# Minibinder design against a 2Fe-2S cluster binding protein

The target is a 2Fe-2S iron-sulfur cluster binding domain-containing protein from Betaproteobacteria.

Target sequence: MPRVTFVEINGALREVDVAPGSTVLEAAKAHDLPLAGTCGGSMVCATCHVMIEAEDRAKLPPPSEDEENTLDLAFGVTADSRLGCQIKLTDAMHGIRIRLTSTMHQA

Starting minibinder: SEEPIIRNLERIFIHALKKGFSREEIYRIIRAILEEMMKEGLSRRAAEEIYREFLRRIEAWLRRNQ

A model of the two together, with the target as the first chain:
């Protein structure tokens, strides 16, 4: 089982073992981490917005065009932004750090 | 300021509509997003004001795009 680290908004680190093939959203839900997934992965909202830095992103497949278009709906989108419902975790992703974001954004 | 939240909800509505979701499905999603924001500190009064203004803008947009 790959082990990943969630970084909560307050900076707290949560290291968890994840079932292979689980999405980041599913893993967060399974471990009671505060990641929203309002549209259930239908890619009509960006509430499952997470950030993964370049070093760790190299271990992920690139986002689809649909994911990129949906990410435009998130507050504070950067090059690190992904949708947690679209990342299926694999053994190759062992040790990645996944930063949680807020659904509410200060303008 | 509530304005950025309202604009974001409008963008979500239009995006979901283009993907073929019904208006009723989208309204449920919008309300669920506001519920999540209330868990993060948005007051109920602000959420109600945002939703009311969102509806007003979307109804106007829909009339313009017939």
């Amino acid at each position: 089982m790959p082990r990943v680290t969630f970084v909560e908004i307050n900076g707290a680190l949560r290291e968890v073992d994840v079932a292979p093939g689980s999405t980041v959203l599913e893993a967060a839900k399974a471990h009671d981490l505060p990641l929203a997934g309002t549209c259930g992965g239908s890619m009509v909202c960006a509430t499952c917005h997470v950030m993964i830095e370049a070093e760790d992103r190299a271990k992920l497949p690139p986002p689809s065009e649909d994911e990129e278009n949906t990410l435009d709906l998130a507050f504070g989108v950067t090059a690190d932004s992904r949708l947690g419902c679209q990342i299926k975790l694999t053994d190759a992703m062992h040790g990645i750090r996944i930063r949680l974001t807020s659904t509410m954004h200060q303008a | 300021s509530e304005e950025p939240i309202i604009r974001n909800l409008e963008r979500i509505f239009i995006h979901a509509l283009k993907k073929g979701f019904s208006r009723e499905e989208i309204y449920r999603i919008i309300r669920a997003i506001l519920e999540e924001m209330m868990k993060e500190g948005l007051s109920r009064r602000a959420a109600e004001e945002i939703y009311r203004e969102f509806l007003r803008r979307i109804e106007a947009w829909l009339r313009r795009n017939q």

All structures and outcomes described here are computed predictions, not measurements, and real binding may differ.

## Binder helix 2 and the target's loops

Round 1 makes the change E36W in helix 2, a predicted gain, and this design becomes the parent on which further changes are tried. The binder's Glu36 rests against only Ala36 of the target, whereas Trp36 lies along the target's Pro34, Leu35 and Ala36. That stretch of loop is nonpolar, so a broad indole ring probably suits it better than a charged carboxylate.

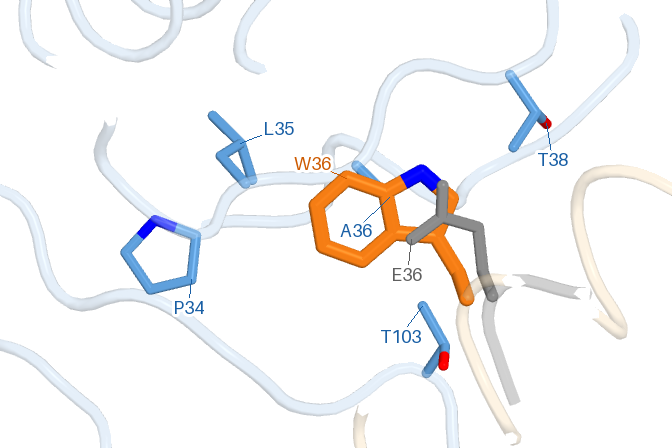
E36W beside the target's Pro34, Leu35 and Ala36, with the old side chain in gray, the new one in orange and target residues in blue. Here and below, any dashes link polar atoms that lie close in one sampled model; the text goes by what most predictions agree on, which may be fewer bonds.

In round 2, W36F ranks lower than the parent, so Trp36 stays. Phenylalanine meets the same Pro34 to Ala36 stretch of the target and also touches its Thr103, so the contacts alone do not explain the loss. The smaller ring may cover the surface less fully.

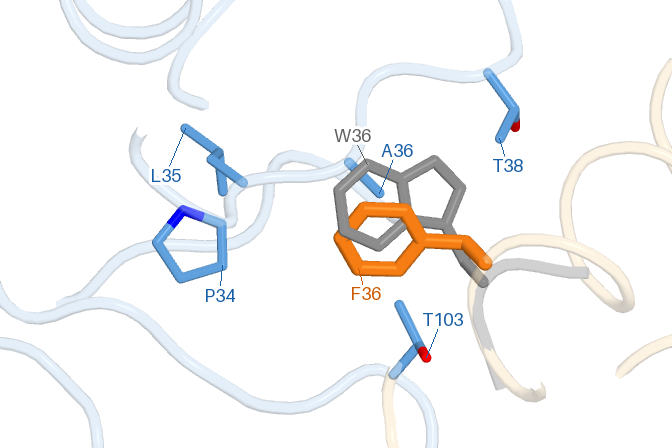
W36F with the target's Pro34, Leu35, Ala36 and Thr103.

Round 3 tries E40N, a turn further along the helix, and the predicted loss is large. In the parent, Glu40 sits against the target's Ser102, Thr103 and Met104, hydrogen bonding to Ser102 and Thr103 and to the backbone of Thr103 and Met104. Asn40 makes no lasting contact with the target, and the binder's Met37 comes away from Thr103 as well. A shorter, neutral side chain seems unable to hold this loop.

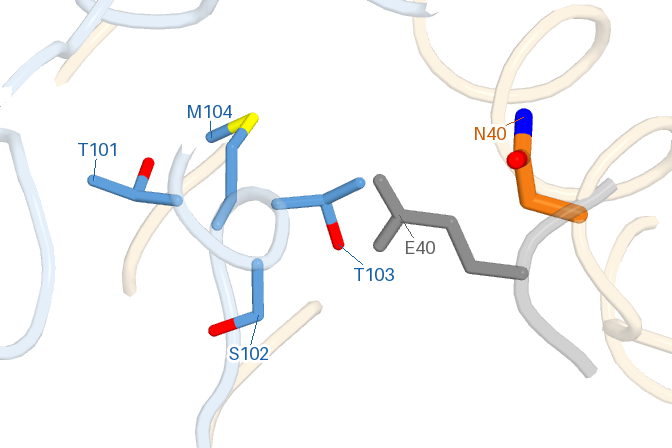
E40N next to the target's loop from Thr101 to Met104.

E40A, in round 4, also ranks far below the parent. The binder's Ala40 only grazes the target's Met104, and its methyl group cannot replace the hydrogen bonds of the glutamate. Once again the binder's Met37 loses touch with the target's Thr103.

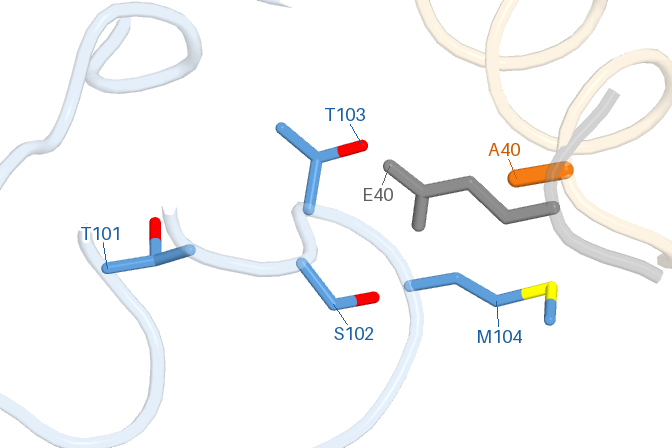
E40A with the target's Ser102, Thr103 and Met104.

With E40Q, round 5 gives another large predicted loss, and Glu40 is retained. Gln40 merely brushes the target's His105, while the binder's Met37 and Leu42 part from the target's Thr103 and Met104 respectively. Glutamine has about the reach of glutamate, so length alone is not enough. All three replacements remove the negative charge, which suggests that the hydroxyl and backbone NH groups of this loop need a carboxylate to gather around.

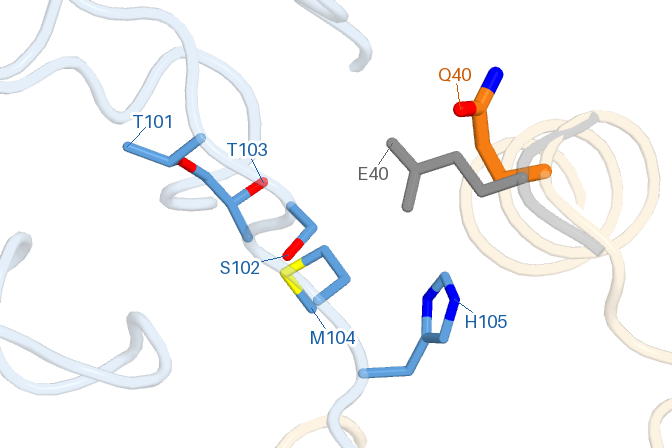
E40Q alongside the target's residues Thr101 to His105.

## Around the target's Leu73, Phe75 and Met104

Round 6 brings H15W to helix 1; it ranks lower and is dropped. The binder's His15 hydrogen bonds to the backbone of the target's Met43 and lies against its Val44 and Leu73. Trp15 keeps all of this and adds the target's Asn69. Further away, however, the binder's Pro4 leaves the target's His105, and Glu40 no longer rests against the target's Met104. The bulkier ring may shift how the whole binder sits.

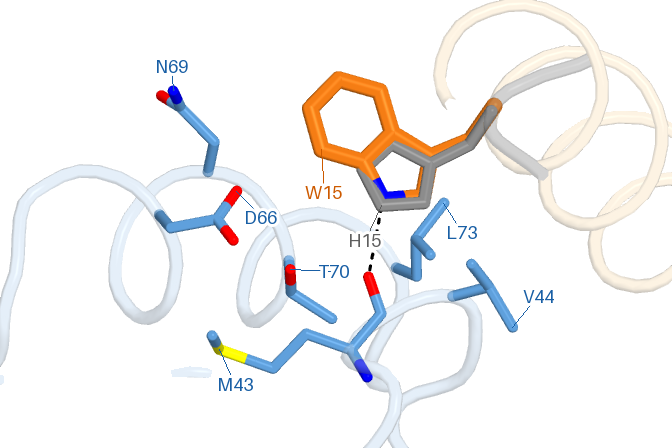
H15W among the target's Met43, Val44, Asn69 and Leu73.

N8Q gives a predicted gain in round 7 and is carried forward. Both amides hydrogen bond to the backbone of the target's Leu73 and lean on its Phe75, so the differences lie elsewhere. The binder's Pro4 and Ile5 now reach Phe75 too, and its Ile12 meets the target's Cys45, although its Lys19 draws away from the target's Val44. The extra methylene plausibly lets the start of helix 1 settle around the Phe75 ring while preserving the hydrogen bond.

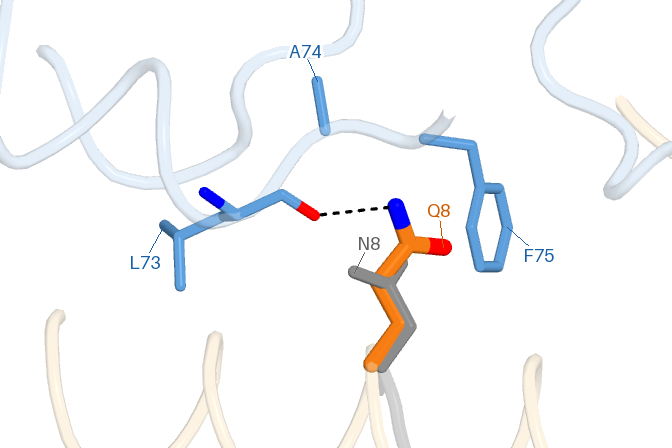
N8Q by the target's Leu73, Ala74 and Phe75.

Round 8 introduces M37K in helix 2, which ranks higher and joins Trp36 and Gln8 in the parent. Met37 lies against the target's Thr103 and Met104 without hydrogen bonding. Lys37 stays on Met104 and donates a hydrogen bond to the Thr103 backbone. Meanwhile the binder's Ile5 picks up the target's Met104 and His105, and Glu40 gives up its bond to the Met104 backbone. Lysine probably fits because its carbon chain does part of the job of methionine while its amino group satisfies a backbone carbonyl.

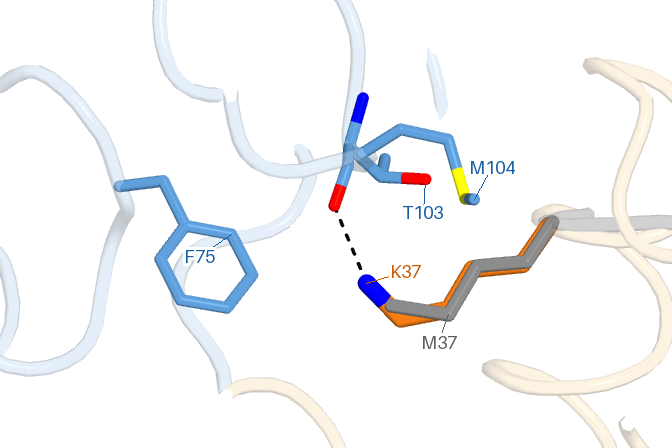
M37K with the target's Phe75, Thr103 and Met104.

## The target's Thr38 to Thr47 loop and C-terminal tail

In round 9, I12Y ranks about level with the parent and is not kept. The binder's Ile12 touches the target's Leu73. Tyr12 does so too, extends to the target's Cys45 and Ala46, and hydrogen bonds to the Ala46 backbone. At the same time, the binder's Lys19 loses its hydrogen bonds to the backbone of the target's Ser42 and Met43. The new interactions may simply offset those given up on the same loop.

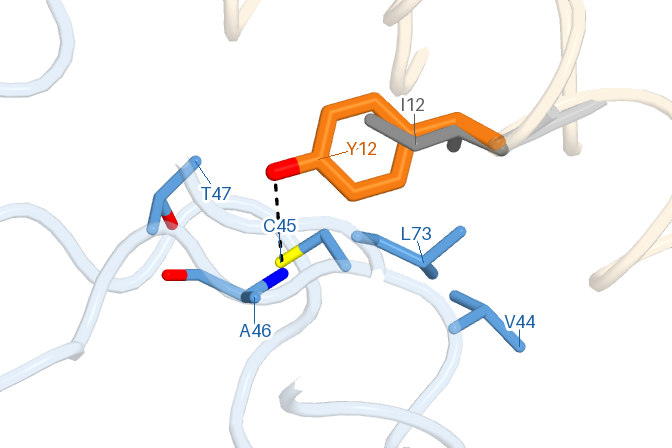
I12Y near the target's Cys45, Ala46 and Leu73.

I33V leaves the ranking essentially unchanged in round 10, and the parent keeps Ile33. Either side chain sits against the target's Thr38 and Thr47. With valine, the binder's Ile29 gains contact with the target's Cys39, while its Ile12 slips off the target's Leu73. A slightly smaller branched residue appears to fill this spot adequately.

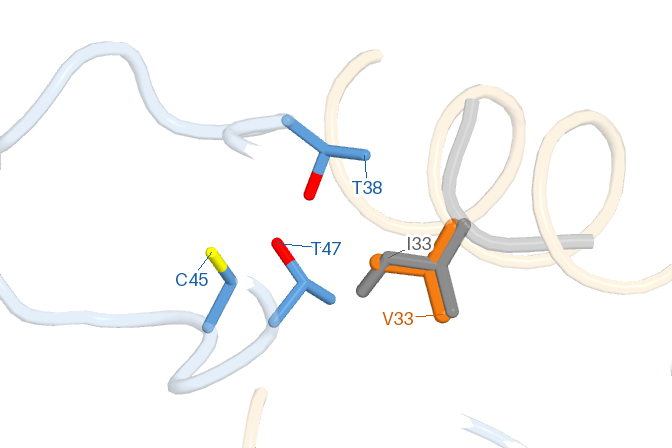
I33V facing the target's Thr38, Cys45 and Thr47.

Round 11, F21M, produces neither a predicted gain nor a loss, so Phe21 remains. From the loop after the binder's first helix, Phe21 covers the target's Ser42 and Val44. Met21 holds on to Val44 alone, and the binder's Ile29 again meets the target's Cys39. Nonpolar contact with Val44 may matter more here than an aromatic ring.

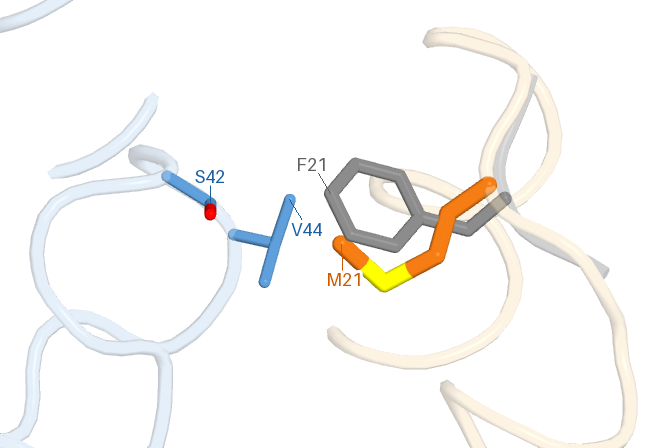
F21M beside the target's Ser42 and Val44.

A large predicted loss follows L42F in round 12, and the change is discarded. The binder's Leu42, also in a loop, rests on the target's Met104, but Phe42 contacts the target's terminal Ala107 instead. Helix 1 changes partners as well: Pro4, Ile5 and Gln8 all lose the target's Phe75, and Gln8 turns up against the target's Met104 and His105. The rigid ring probably cannot take the place of leucine, and the resulting rearrangement seems to cost the binder its hold on Phe75.

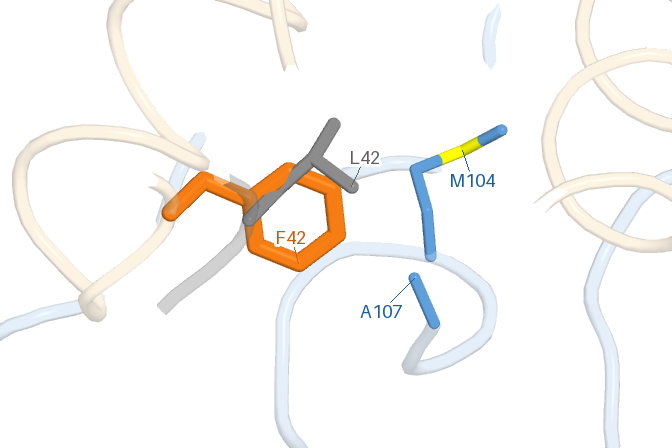
L42F with the target's Met104 and Ala107.

Round 13 tests H15N, which ranks much like the parent and is not adopted. In this parent, His15 hydrogen bonds to the target's Thr70 and Met43 backbone and touches its Val44 and Leu73. Asn15 retains only Leu73, and the binder's Lys19 loses its bond to the backbone of the target's Ser42. The contacts do not explain why this costs so little. Together with H15W, the result suggests that the position tolerates shrinking better than growing.

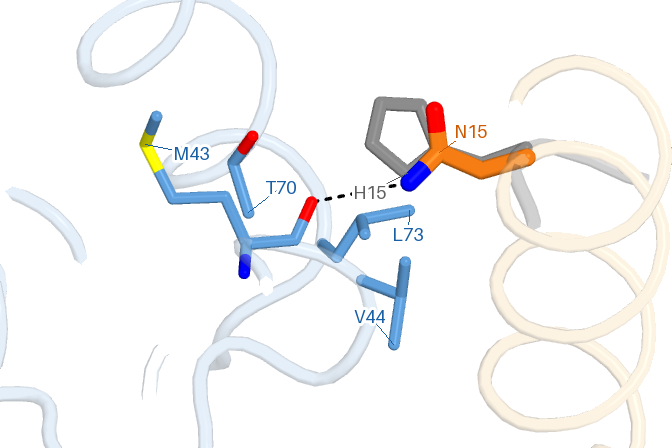
H15N among the target's Met43, Val44, Thr70 and Leu73.

I33Y, the change in round 14, ranks far lower, leaving Ile33 in place. Of the target threonines that isoleucine contacts, Tyr33 keeps Thr47 but loses Thr38. The binder's Ile29, Lys37 and Glu40 gain some contact along helix 2, yet on helix 1 Pro4 and Ile5 come off the target's Phe75, and Ile5 also leaves the target's Met104. Since valine is tolerated here, the likely problem is size, with the long ring pushing the rest of the interface out of position.

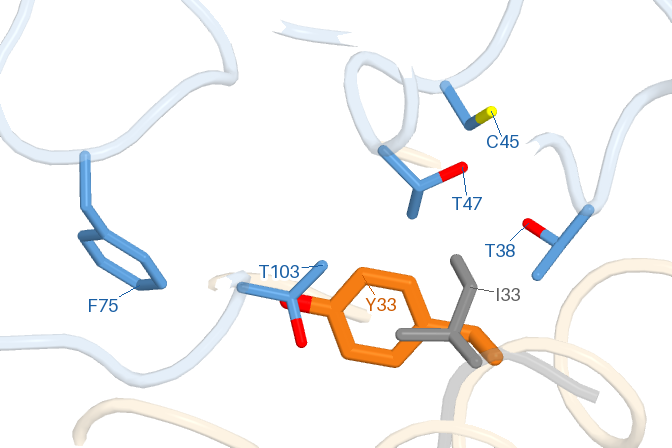
I33Y with the target's Thr38, Cys45, Thr47 and Phe75.

## The target's Phe75 and Cys39 patches

Round 15 makes Q8I, a large predicted loss, so Gln8 stays. Glutamine bonds to the backbone of the target's Leu73 and lies on its Phe75; Ile8 does neither and touches the target's Met104 instead. The binder's Ile5 also loses Phe75 and Met104, and its Pro4 loses the target's His105, though new contacts appear at binder positions 12, 29 and 37. Asparagine and glutamine both supply a hydrogen bond that the isoleucine side chain cannot, so that bond probably helps to locate helix 1.

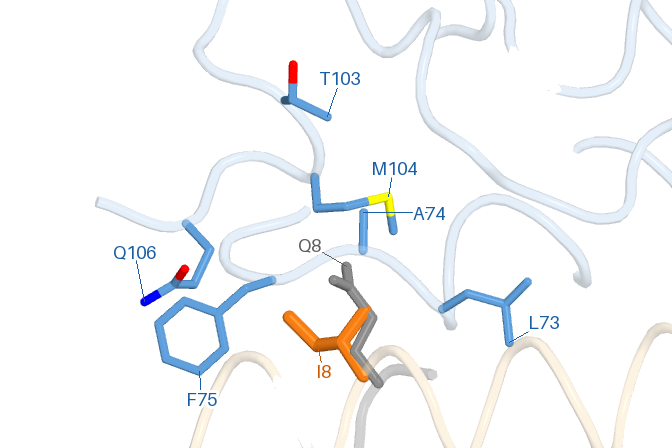
Q8I with the target's Leu73, Phe75 and Met104.

In round 16, P4A ranks lower and is set aside. Like the binder's Pro4, Ala4 touches the target's Phe75 and His105, but the neighboring Ile5 loses the target's Met104 and His105. Proline may help by shaping the start of the helix so that Ile5 points toward the target's tail.

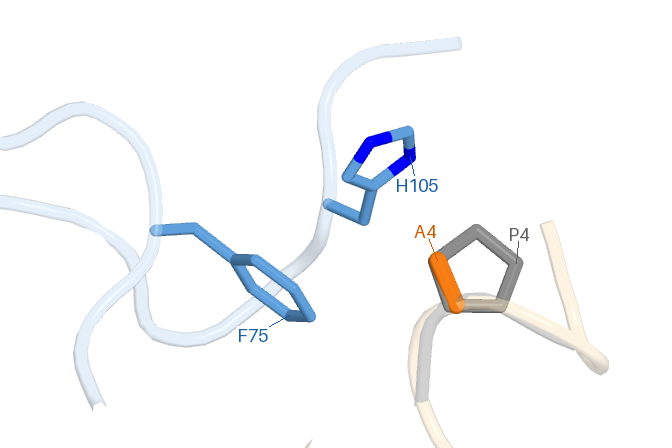
P4A next to the target's Phe75 and His105.

I29E makes no appreciable difference to the ranking in round 17, and the parent stands. The binder's Ile29 only skims the target's Thr38, Cys39 and Val44. Glu29 settles against Thr38 and Cys39, hydrogen bonding to the former and to the backbone of the latter. Elsewhere, the binder's Lys19 loses its bond to the target's Ser42 backbone, and Trp36 loses contact with the target's Thr103. These losses, perhaps with the cost of partly burying a charge, may cancel the benefit of the new bonds.

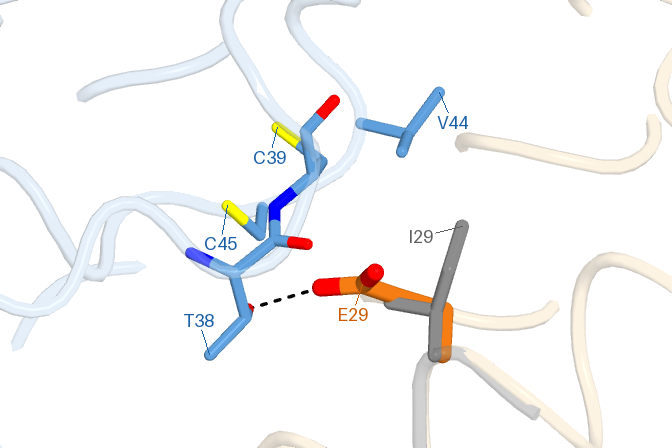
I29E beside the target's Thr38, Cys39, Val44 and Cys45.

## The whole interface

The best design is N8Q + E36W + M37K. It ranks far higher than the starting design, and its interface is predicted with confidence.

Final sequence: SEEPIIRQLERIFIHALKKGFSREEIYRIIRAILEWKMKEGLSRRAAEEIYREFLRRIEAWLRRNQ

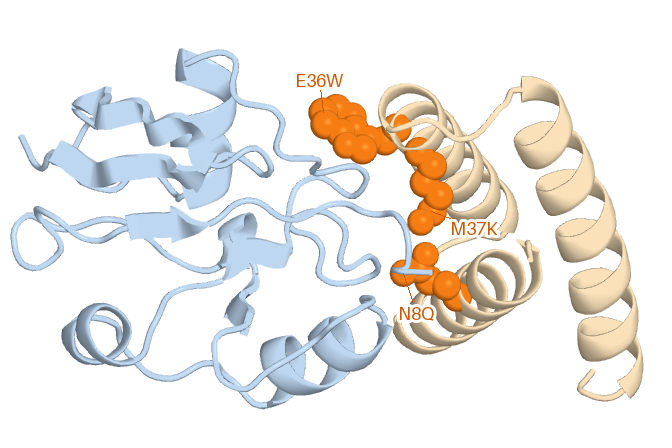
The final complex, with the target in pale blue, the binder in pale orange and the side chains changed by N8Q + E36W + M37K as orange spheres.

The predictions favor a binder that holds the target's Ser102 to His105 stretch and its Leu73 to Phe75 patch together. On binder helix 2, that means glutamate at 40 to bond with Ser102 and Thr103, lysine at 37 for the Thr103 backbone, and tryptophan at 36 to spread over the target's Pro34 to Ala36. Just beyond the helix, leucine at 42 fits against the target's Met104. On helix 1, the preference is for an amide at 8, glutamine over asparagine, to bond with the Leu73 backbone, with Pro4 and Ile5 providing nonpolar contact around Phe75.

The binder's Arg11 bonds to the backbone of the target's Asp72, and its Lys19 forms a salt bridge with the target's Asp66, but neither position is tested. There is some latitude opposite the target's Thr38 to Thr47 loop: the binder ranks about the same with valine at 33, methionine at 21, asparagine at 15, tyrosine at 12 or glutamate at 29, each tried singly.

The predictions argue most strongly against removing the carboxylate at 40, replacing the amide at 8 with isoleucine, or putting an aromatic ring at 33 or 42. They also disfavor tryptophan at 15, phenylalanine at 36 and alanine at 4. Extra contacts at one position are best judged alongside what the rest of the interface gives up to make room for them.